# Designing an antibody against a DNA methylphosphotriester methyltransferase

The target is methylphosphotriester-DNA--protein-cysteine S-methyltransferase from Eubacteriales.

Target sequence: MKMNEQEKMLAIQNRDTSYDGKFIYGVKTTKIICRPGCPAKVPLEKNIMFFDTIEEAIEKGYRPCKRCKPKFVHQSQEEK

Starting antibody Fv, numbered sequentially along each chain: VH: EVQLVESGGGLIQPGGSLRLSCAASGLPLRLMVMHWVRQAPGKGLEWVSVLLQLGPTHYADSVKGRFTISRNNSKNTLYLQMNSLRAEDTAIYYCARQFLGAFDSWGQGTLVTVSS VL: DIQMTQSPSSVSASVGDRVTITCRASQGIYDDLAWYQQKPGKAPQLLIYAADTLQSGVPPRFSGSGSGTDFTLTITSLQPEDFASYYCQQYTGKYPFTFGGGTKVEIK

Predicted starting complex, target first:
Amino acid sequence: MKMNEQEKMLAIQNRDTSYDGKFIYGVKTTKIICRPGCPAKVPLEKNIMFFDTIEEAIEKGYRPCKRCKPKFVHQSQEEK
Amino acid sequence: EVQLVESGGGLIQPGGSLRLSCAASGLPLRLMVMHWVRQAPGKGLEWVSVLLQLGPTHYADSVKGRFTISRNNSKNTLYLQMNSLRAEDTAIYYCARQFLGAFDSWGQGTLVTVSS
Amino acid sequence: DIQMTQSPSSVSASVGDRVTITCRASQGIYDDLAWYQQKPGKAPQLLIYAADTLQSGVPPRFSGSGSGTDFTLTITSLQPEDFASYYCQQYTGKYPFTFGGGTKVEIK
């Protein structure tokens, strides 16, 4: 199941930890990937980028945020 | 432009129950992180509870087990069910929306008085 | 839980005065700090978030500073509408999102 980008954007802007593990996002200016509930300052909307996988983000030069240590649920849907 | 309006406050005896409502407009509630905050007469602000978009909740220790935060997305309304009320629960209760970390929208509050 | 110690508890001031309010966190909260203004009989209103970022519509005489554990709200030229109570709040990471005890700014 895929969330639309409006839902993802609001989860980031709300710093909603219930989305942690559901998706990750990248910050274009720092090249850092974060979880939605990341306790760091919420980036400007224009600087947020979504990736389908953590591997895609790493290939594009992003690195994990040391503060929030993002973890992505395998594939784009439910897992457990 | 999110607007919030609380209702359901009133006078209740200790041990009683009351349900507060918070009607939201401007954005679907399913896309909001919502909090309850209370303020006893003449006192400061006290965080009470949060409901995250996907359903998880958290509560202050002082209300845990007695209060339940919930919502009805089709009515765009947040609730606070308050059971086993005590005199120290007397307060104005505000609902508030979290955005960019802080509470950027607040309702006007509804007074709950718990007294014999 | 993170304790937020706010001082002073009250201040008497005149129009035009510079007023400084401090807020101290019991542990590091980075810049996850908000300031709220509450006028009598009204709900709180957000003034500042992320320690130093003014909310839209807030007059520039309000400013915030600090990071980590020590934070300051400054009103550079107090106006009649600024006589109110002010609260800090941390929102770092985990619940509860605790408030400071408040500062009442009163007419001298």

Nothing here is measured in a laboratory: every structure and every outcome is a computed prediction.

## The heavy-chain CDR3 and CDR2 loops

Round 1. Heavy Leu100, in CDR3, lies against target Gln13 and Val42 and shares a backbone hydrogen bond with Gln13. Does the heavy Leu100→His variant lose affinity for the target?

Result: No, predicted affinity is preserved, and the starting design remains the reference. Histidine loses the packing on Gln13 but keeps Val42 and the backbone bond, which may be what matters most here.

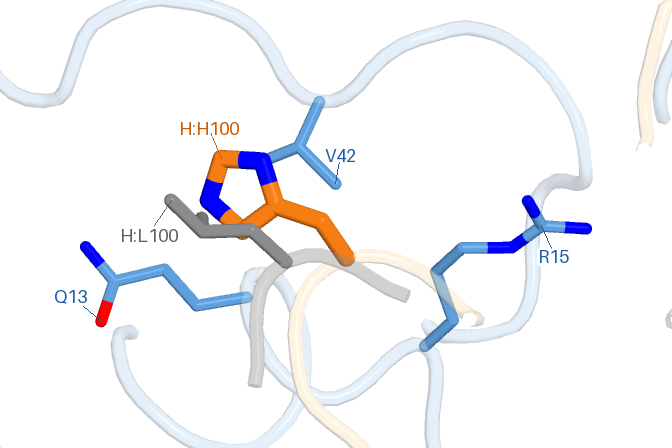
Heavy Leu100→His beside target Gln13, Arg15 and Val42, with the old side chain gray, the new one orange and the target's residues blue. Dashes in these pictures mark polar contacts in a single prediction; some don't hold up in repeat predictions, and the text doesn't count them.

Round 2. Heavy Gln53, in CDR2, hydrogen-bonds to target Asn14 and Tyr19, rests on Asp16 and Tyr19, and binds Asp16 through its backbone. With Leu100 placed as before, is there any binding benefit from heavy Gln53→Ala + heavy Leu100→His?

Result: Yes, a predicted benefit, and this pair becomes the reference. Alanine keeps only the backbone bond and the Tyr19 packing, and heavy Val33 and Leu52 each lose a contact. Since His100 alone is neutral, alanine probably supplies the gain. The contacts do not explain it, though a small side chain may let the loop sit more comfortably.

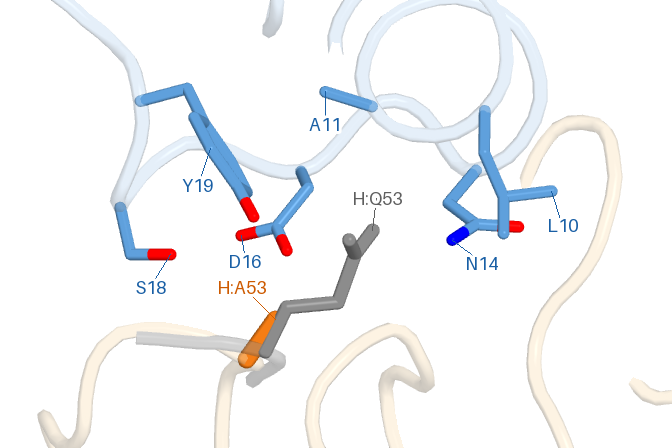
Heavy Gln53→Ala among target Leu10, Ala11, Asn14, Asp16, Ser18 and Tyr19.

## Heavy position 54 and the light chain's arginine contacts

Round 3. Heavy Leu54, in CDR2, covers target Ser18, Tyr19 and Lys22, and its backbone bonds to Ser18. Light Tyr30, in CDR1, leans on target Arg67. In the model, does heavy Leu54→Gln + light Tyr30→Gln tighten or loosen the complex?

Result: It loosens the modelled complex greatly. The glutamines add hydrogen bonds to Tyr19 and Arg67, but position 54 no longer reaches Lys22. The new bonds may not repay the lost nonpolar surface, although neither change is tested alone.

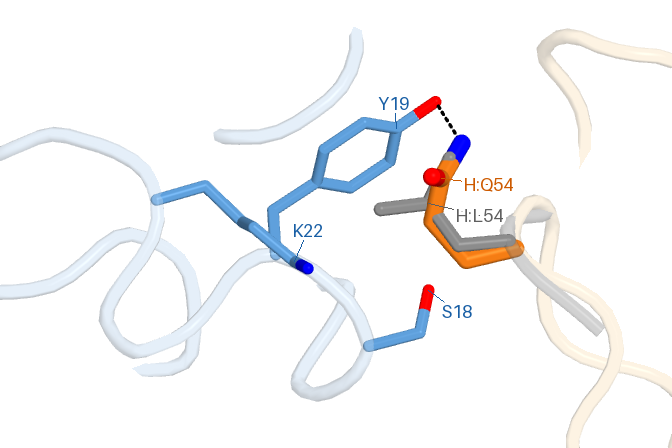
Heavy Leu54→Gln beside target Ser18, Tyr19 and Lys22.

Round 4. Light Asp32, in CDR1, forms salt bridges with target Arg15 and Arg67. Does light Asp32→Asn confer improved recognition of the target?

Result: Yes, predicted recognition improves, and Asn32 joins the reference. The amide hydrogen-bonds to Arg15 and the backbone of target Pro39 and packs against that proline, while light Ala50 gains contact with target Lys41. Unlike a carboxylate, an amide can donate a hydrogen bond, which may suit this spot better than a charge does.

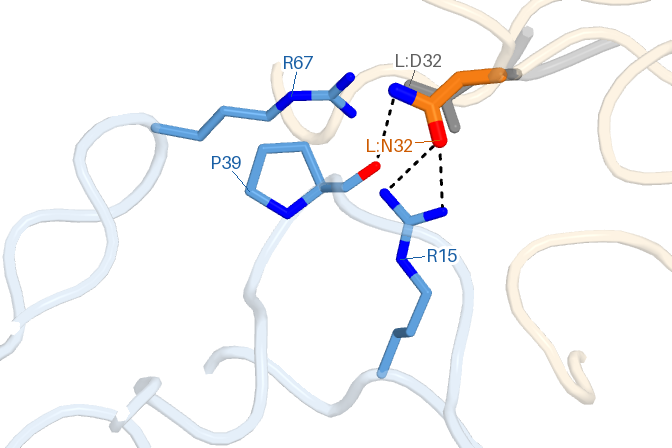
Light Asp32→Asn with target Arg15, Pro39 and Arg67.

Round 5. Heavy Leu54 spans target Ser18, Tyr19 and Lys22, while light Tyr91, in CDR3, rests on target Arg15. In what direction, if any, would heavy Leu54→Pro + light Tyr91→Asp move binding?

Result: Steeply downward in the prediction. Asp91 gains a salt bridge to Arg15, but light Asn32 trades its bond to Arg15 for one to Arg67. Proline, which has no backbone NH, loses the Ser18 bond and the Lys22 contact. Either disturbance could be responsible.

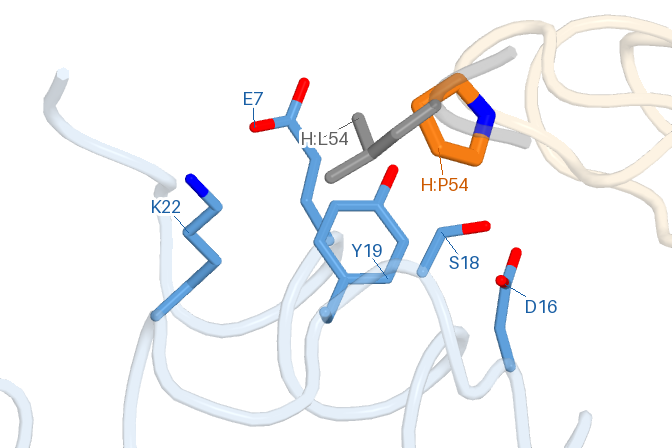
Heavy Leu54→Pro with target Glu7, Asp16, Ser18, Tyr19 and Lys22.

Round 6. Heavy Phe99, in CDR3, presses on target Gln13, and heavy Leu54 holds its usual patch. Does the heavy Leu54→Val + heavy Phe99→Ile variant lose affinity?

Result: Yes, predicted affinity falls sharply. The model finds no convincing placement for the antibody, so new contacts cannot be read. Shrinking two hydrophobic side chains may remove too much support.

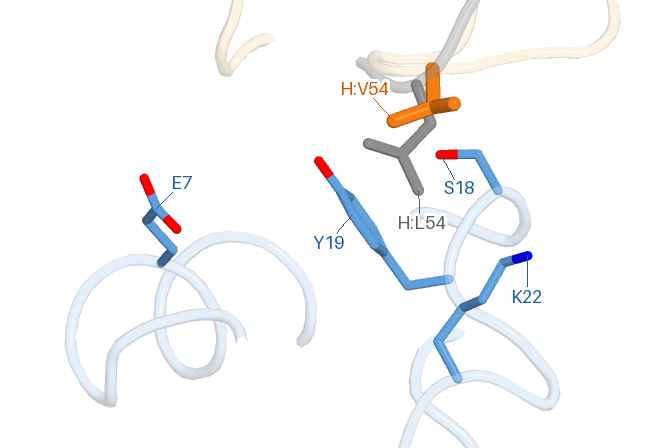
Heavy Leu54→Val with target Glu7, Ser18, Tyr19 and Lys22.

Round 7. Heavy Arg97, in CDR3, grazes target Leu10 and Asn14. Light Asn32 bonds to target Arg15 and Pro39, and light Tyr91 lies on Arg15. Is there any binding benefit from heavy Arg97→Gln + light Asn32→Met + light Tyr91→Trp?

Result: None; the set is a large predicted liability. Gln97 only brushes Asn14, and Trp91 still covers Arg15. Methionine touches Pro39 but makes neither of asparagine's hydrogen bonds, and light Thr53 loses its bond to target Lys41. These polar losses are a plausible cause.

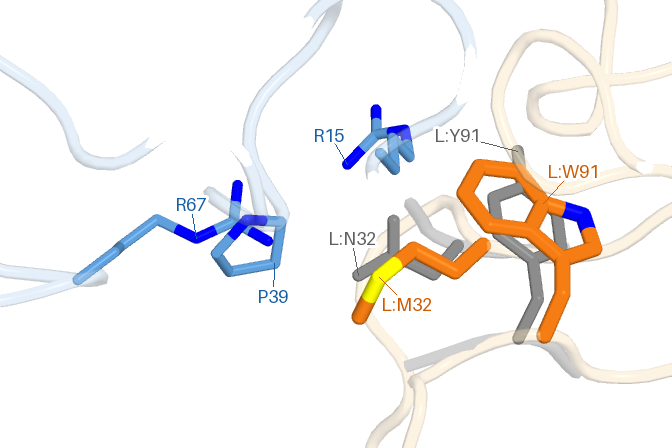
Light Asn32→Met + light Tyr91→Trp near target Arg15, Pro39 and Arg67.

Round 8. Heavy Leu54 still lies across target Ser18, Tyr19 and Lys22. Does its isomer, introduced by heavy Leu54→Ile, tighten or loosen the complex?

Result: It loosens the modelled complex greatly. Isoleucine stays on Ser18 and Tyr19 but loses Lys22 and the backbone bond to Ser18. This change stands alone and preserves size and hydrophobicity, so leucine's particular shape appears to matter.

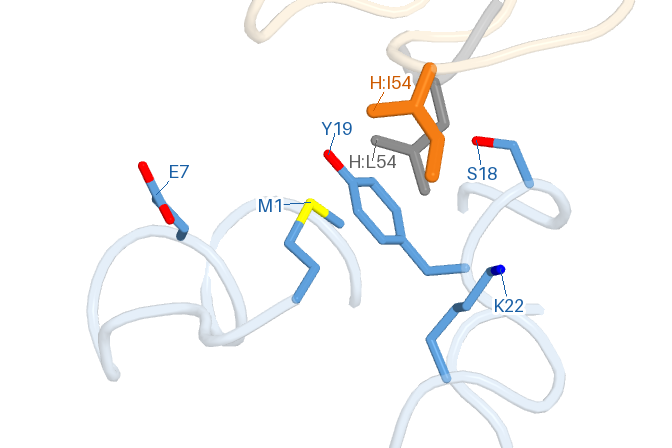
Heavy Leu54→Ile with target Met1, Glu7, Ser18, Tyr19 and Lys22.

## Around target Asp16 and Ser18

Round 9. Heavy Val33, in CDR1, sits against target Asp16. Does heavy Val33→Glu confer improved recognition?

Result: No, predicted recognition worsens severely, and no reliable binding arrangement emerges. A carboxylate crowded against Asp16 would probably be repelled and costly to bury.

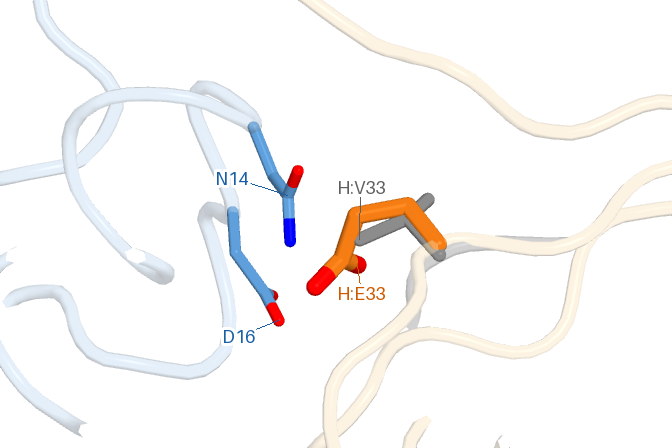
Heavy Val33→Glu laid onto the earlier design's pose, beside target Asn14 and Asp16.

Round 10. Heavy Val33 meets target Asp16, and light Tyr30 now touches target Pro39 as well as Arg67. Which way, if any, would heavy Val33→Ile + light Tyr30→Glu move binding?

Result: Predicted binding stays about where it is, and the reference is unchanged. Isoleucine keeps Asp16 and reaches target Asn14, while glutamate gives up Pro39 and adds a salt bridge to Arg67. Both may be tolerated, or their effects may cancel.

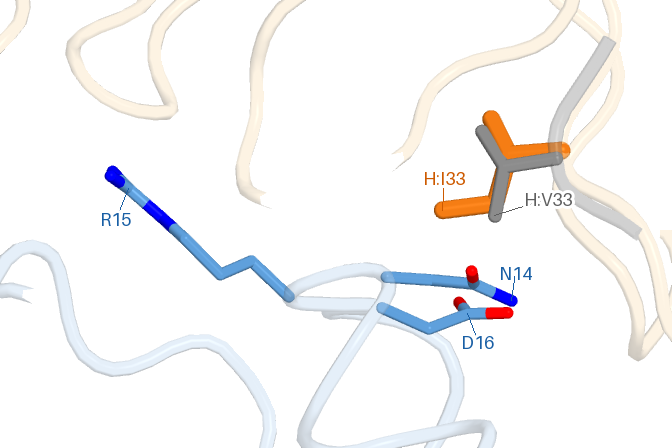
Heavy Val33→Ile beside target Asn14, Arg15 and Asp16.

Round 11. Heavy Arg30, in CDR1, just reaches target Glu7, and heavy Pro56, in CDR2, rests on target Ser18. Does the heavy Arg30→Leu + heavy Pro56→Leu variant lose affinity?

Result: Yes, much of the predicted affinity is lost. Leu56 still meets Ser18, but Leu30 makes no lasting contact. Heavy Leu31 loses target Leu10 and its backbone bond to Asn14, and heavy Val33 leaves Asp16. Despite gains at heavy Leu52 and Gln98, CDR1 seems to have slipped out of place.

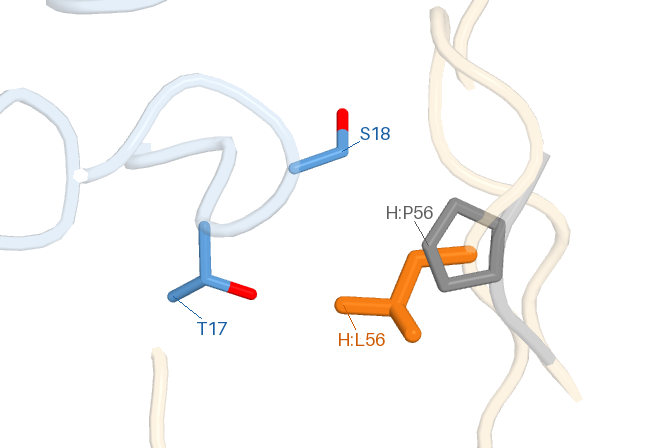
Heavy Pro56→Leu beside target Thr17 and Ser18.

Round 12. Heavy Leu52, in CDR2, touches target Ser18. Heavy Phe99 lies on target Gln13, and heavy His100 holds the Gln13 backbone and touches Val42. Is there any binding benefit from heavy Leu52→Lys + heavy Phe99→Glu + heavy His100→Glu?

Result: None; it is a severe predicted liability, leaving no trustworthy pose. Three new charges at packing positions are probably hard to accommodate, but their effects cannot be separated.

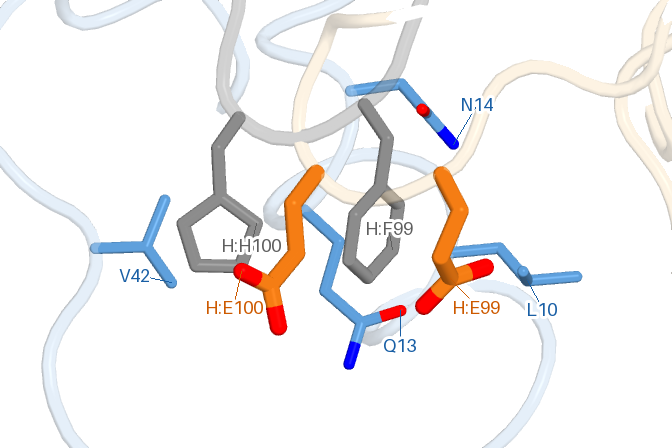
Heavy His100→Glu + heavy Phe99→Glu with target Leu10, Gln13, Asn14 and Val42.

## Around target Asn14 and the light-chain contacts

Round 13. Heavy Met32, in CDR1, skims target Asn14, and heavy Leu52 touches Ser18. Light Thr53, in CDR2, hydrogen-bonds to target Lys41. Does heavy Met32→Leu + heavy Leu52→His + light Thr53→Glu tighten or loosen the complex?

Result: It tightens the modelled complex, and all three enter the reference. His52 keeps Ser18 and adds a hydrogen bond to target Asp16, while Leu32 makes only glancing contacts. Glu53 and neighboring light Asp52 form salt bridges with Lys41, which light Asp31 also touches. Heavy Arg97 gains a bond to Asn14, though light Asn32 stops packing on Pro39. Better polar pairing probably helps, but no single change can take the credit.

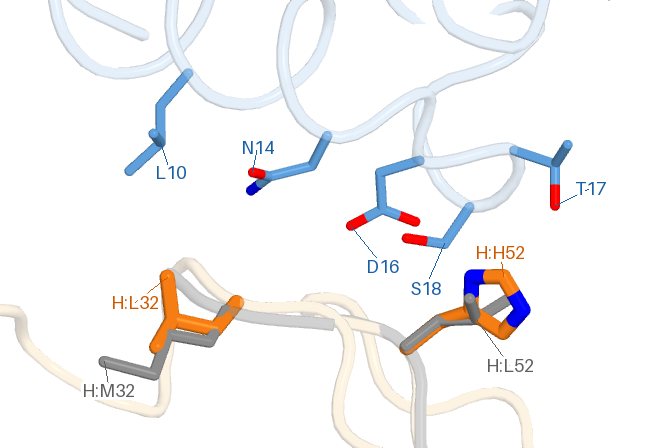
Heavy Leu52→His + heavy Met32→Leu with target Leu10, Asn14, Asp16, Thr17 and Ser18.

Round 14. Heavy Arg97 now bonds to target Asn14, while heavy Phe99 covers Gln13 and light Tyr91 covers Arg15. Does heavy Arg97→Tyr + heavy Phe99→Ile + light Tyr91→Leu confer improved recognition?

Result: No, predicted recognition worsens. Tyr97 still bonds to Asn14 and Ile99 still meets Gln13. However, Leu91 scarcely reaches Arg15, and heavy Gln98 loses its bond to that residue's backbone. A weaker hold on Arg15 may outweigh new contacts from heavy Leu27 and Arg30.

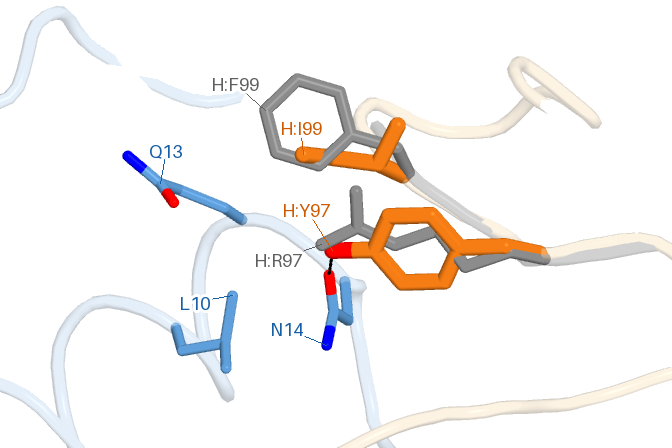
Heavy Arg97→Tyr + heavy Phe99→Ile beside target Leu10, Gln13 and Asn14.

Round 15. Heavy Leu31, in CDR1, rests on target Glu7 and Leu10, with a backbone bond to Asn14. Heavy Leu54 holds its patch, and light Asn32 bonds to target Arg15. Which way, if any, would heavy Leu31→Val + heavy Leu54→Trp + light Asn32→Leu move binding?

Result: Far downward in the prediction. Val31 and Trp54 keep their predecessors' contacts, so any misfit there is not evident. Light Leu32 touches Pro39 but cannot bond to Arg15; light Tyr91 also leaves Arg15, and light Asp31 leaves Lys41. The loosened light chain is one likely contributor.

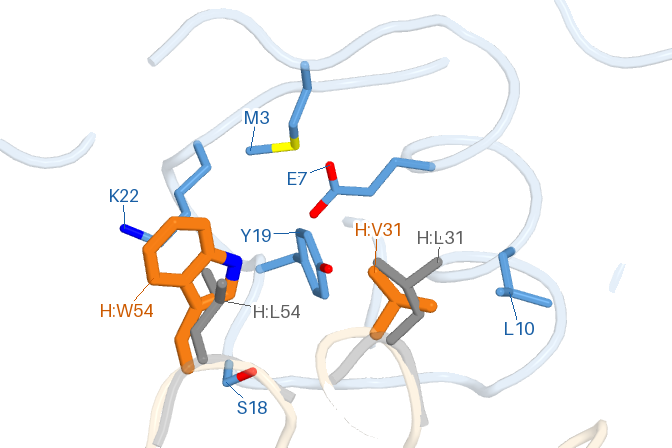
Heavy Leu54→Trp + heavy Leu31→Val with target Met3, Glu7, Leu10, Ser18, Tyr19 and Lys22.

## What the target asks of a binder

The best design comes from round 13 and is predicted to bind far better than the start, with a confidently modelled interface. It carries heavy Met32→Leu + Leu52→His + Gln53→Ala + Leu100→His and light Asp32→Asn + Thr53→Glu.

Final sequence: VH: EVQLVESGGGLIQPGGSLRLSCAASGLPLRLLVMHWVRQAPGKGLEWVSVLHALGPTHYADSVKGRFTISRNNSKNTLYLQMNSLRAEDTAIYYCARQFHGAFDSWGQGTLVTVSS VL: DIQMTQSPSSVSASVGDRVTITCRASQGIYDNLAWYQQKPGKAPQLLIYAADELQSGVPPRFSGSGSGTDFTLTITSLQPEDFASYYCQQYTGKYPFTFGGGTKVEIK

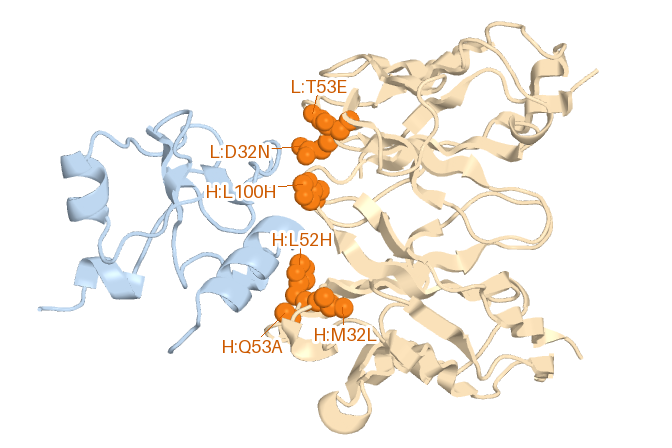
The whole final complex, with the target pale blue, the binder pale orange and side chains that differ from the start as orange spheres.

On the heavy chain, the predictions favor leucine at 54 against target Ser18, Tyr19 and Lys22, a small residue at 53, and a hydrogen-bonding histidine at 52 facing Asp16. Position 33 suits a modest nonpolar side chain. Heavy Leu31 and Arg97 through His100 hold the target from Glu7 to Arg15, partly through backbone bonds.

On the light chain, they favor a neutral amide at 32 and an aromatic ring at 91 around target Arg15, with acidic residues at 52 and 53 facing Lys41. Much of this support comes from combined changes.

The predictions argue against replacing heavy Leu54, placing an acid beside target Asp16, loading the heavy-chain packing positions with charges, or making light position 32 hydrophobic. An added hydrogen bond or salt bridge does not by itself ensure better predicted binding.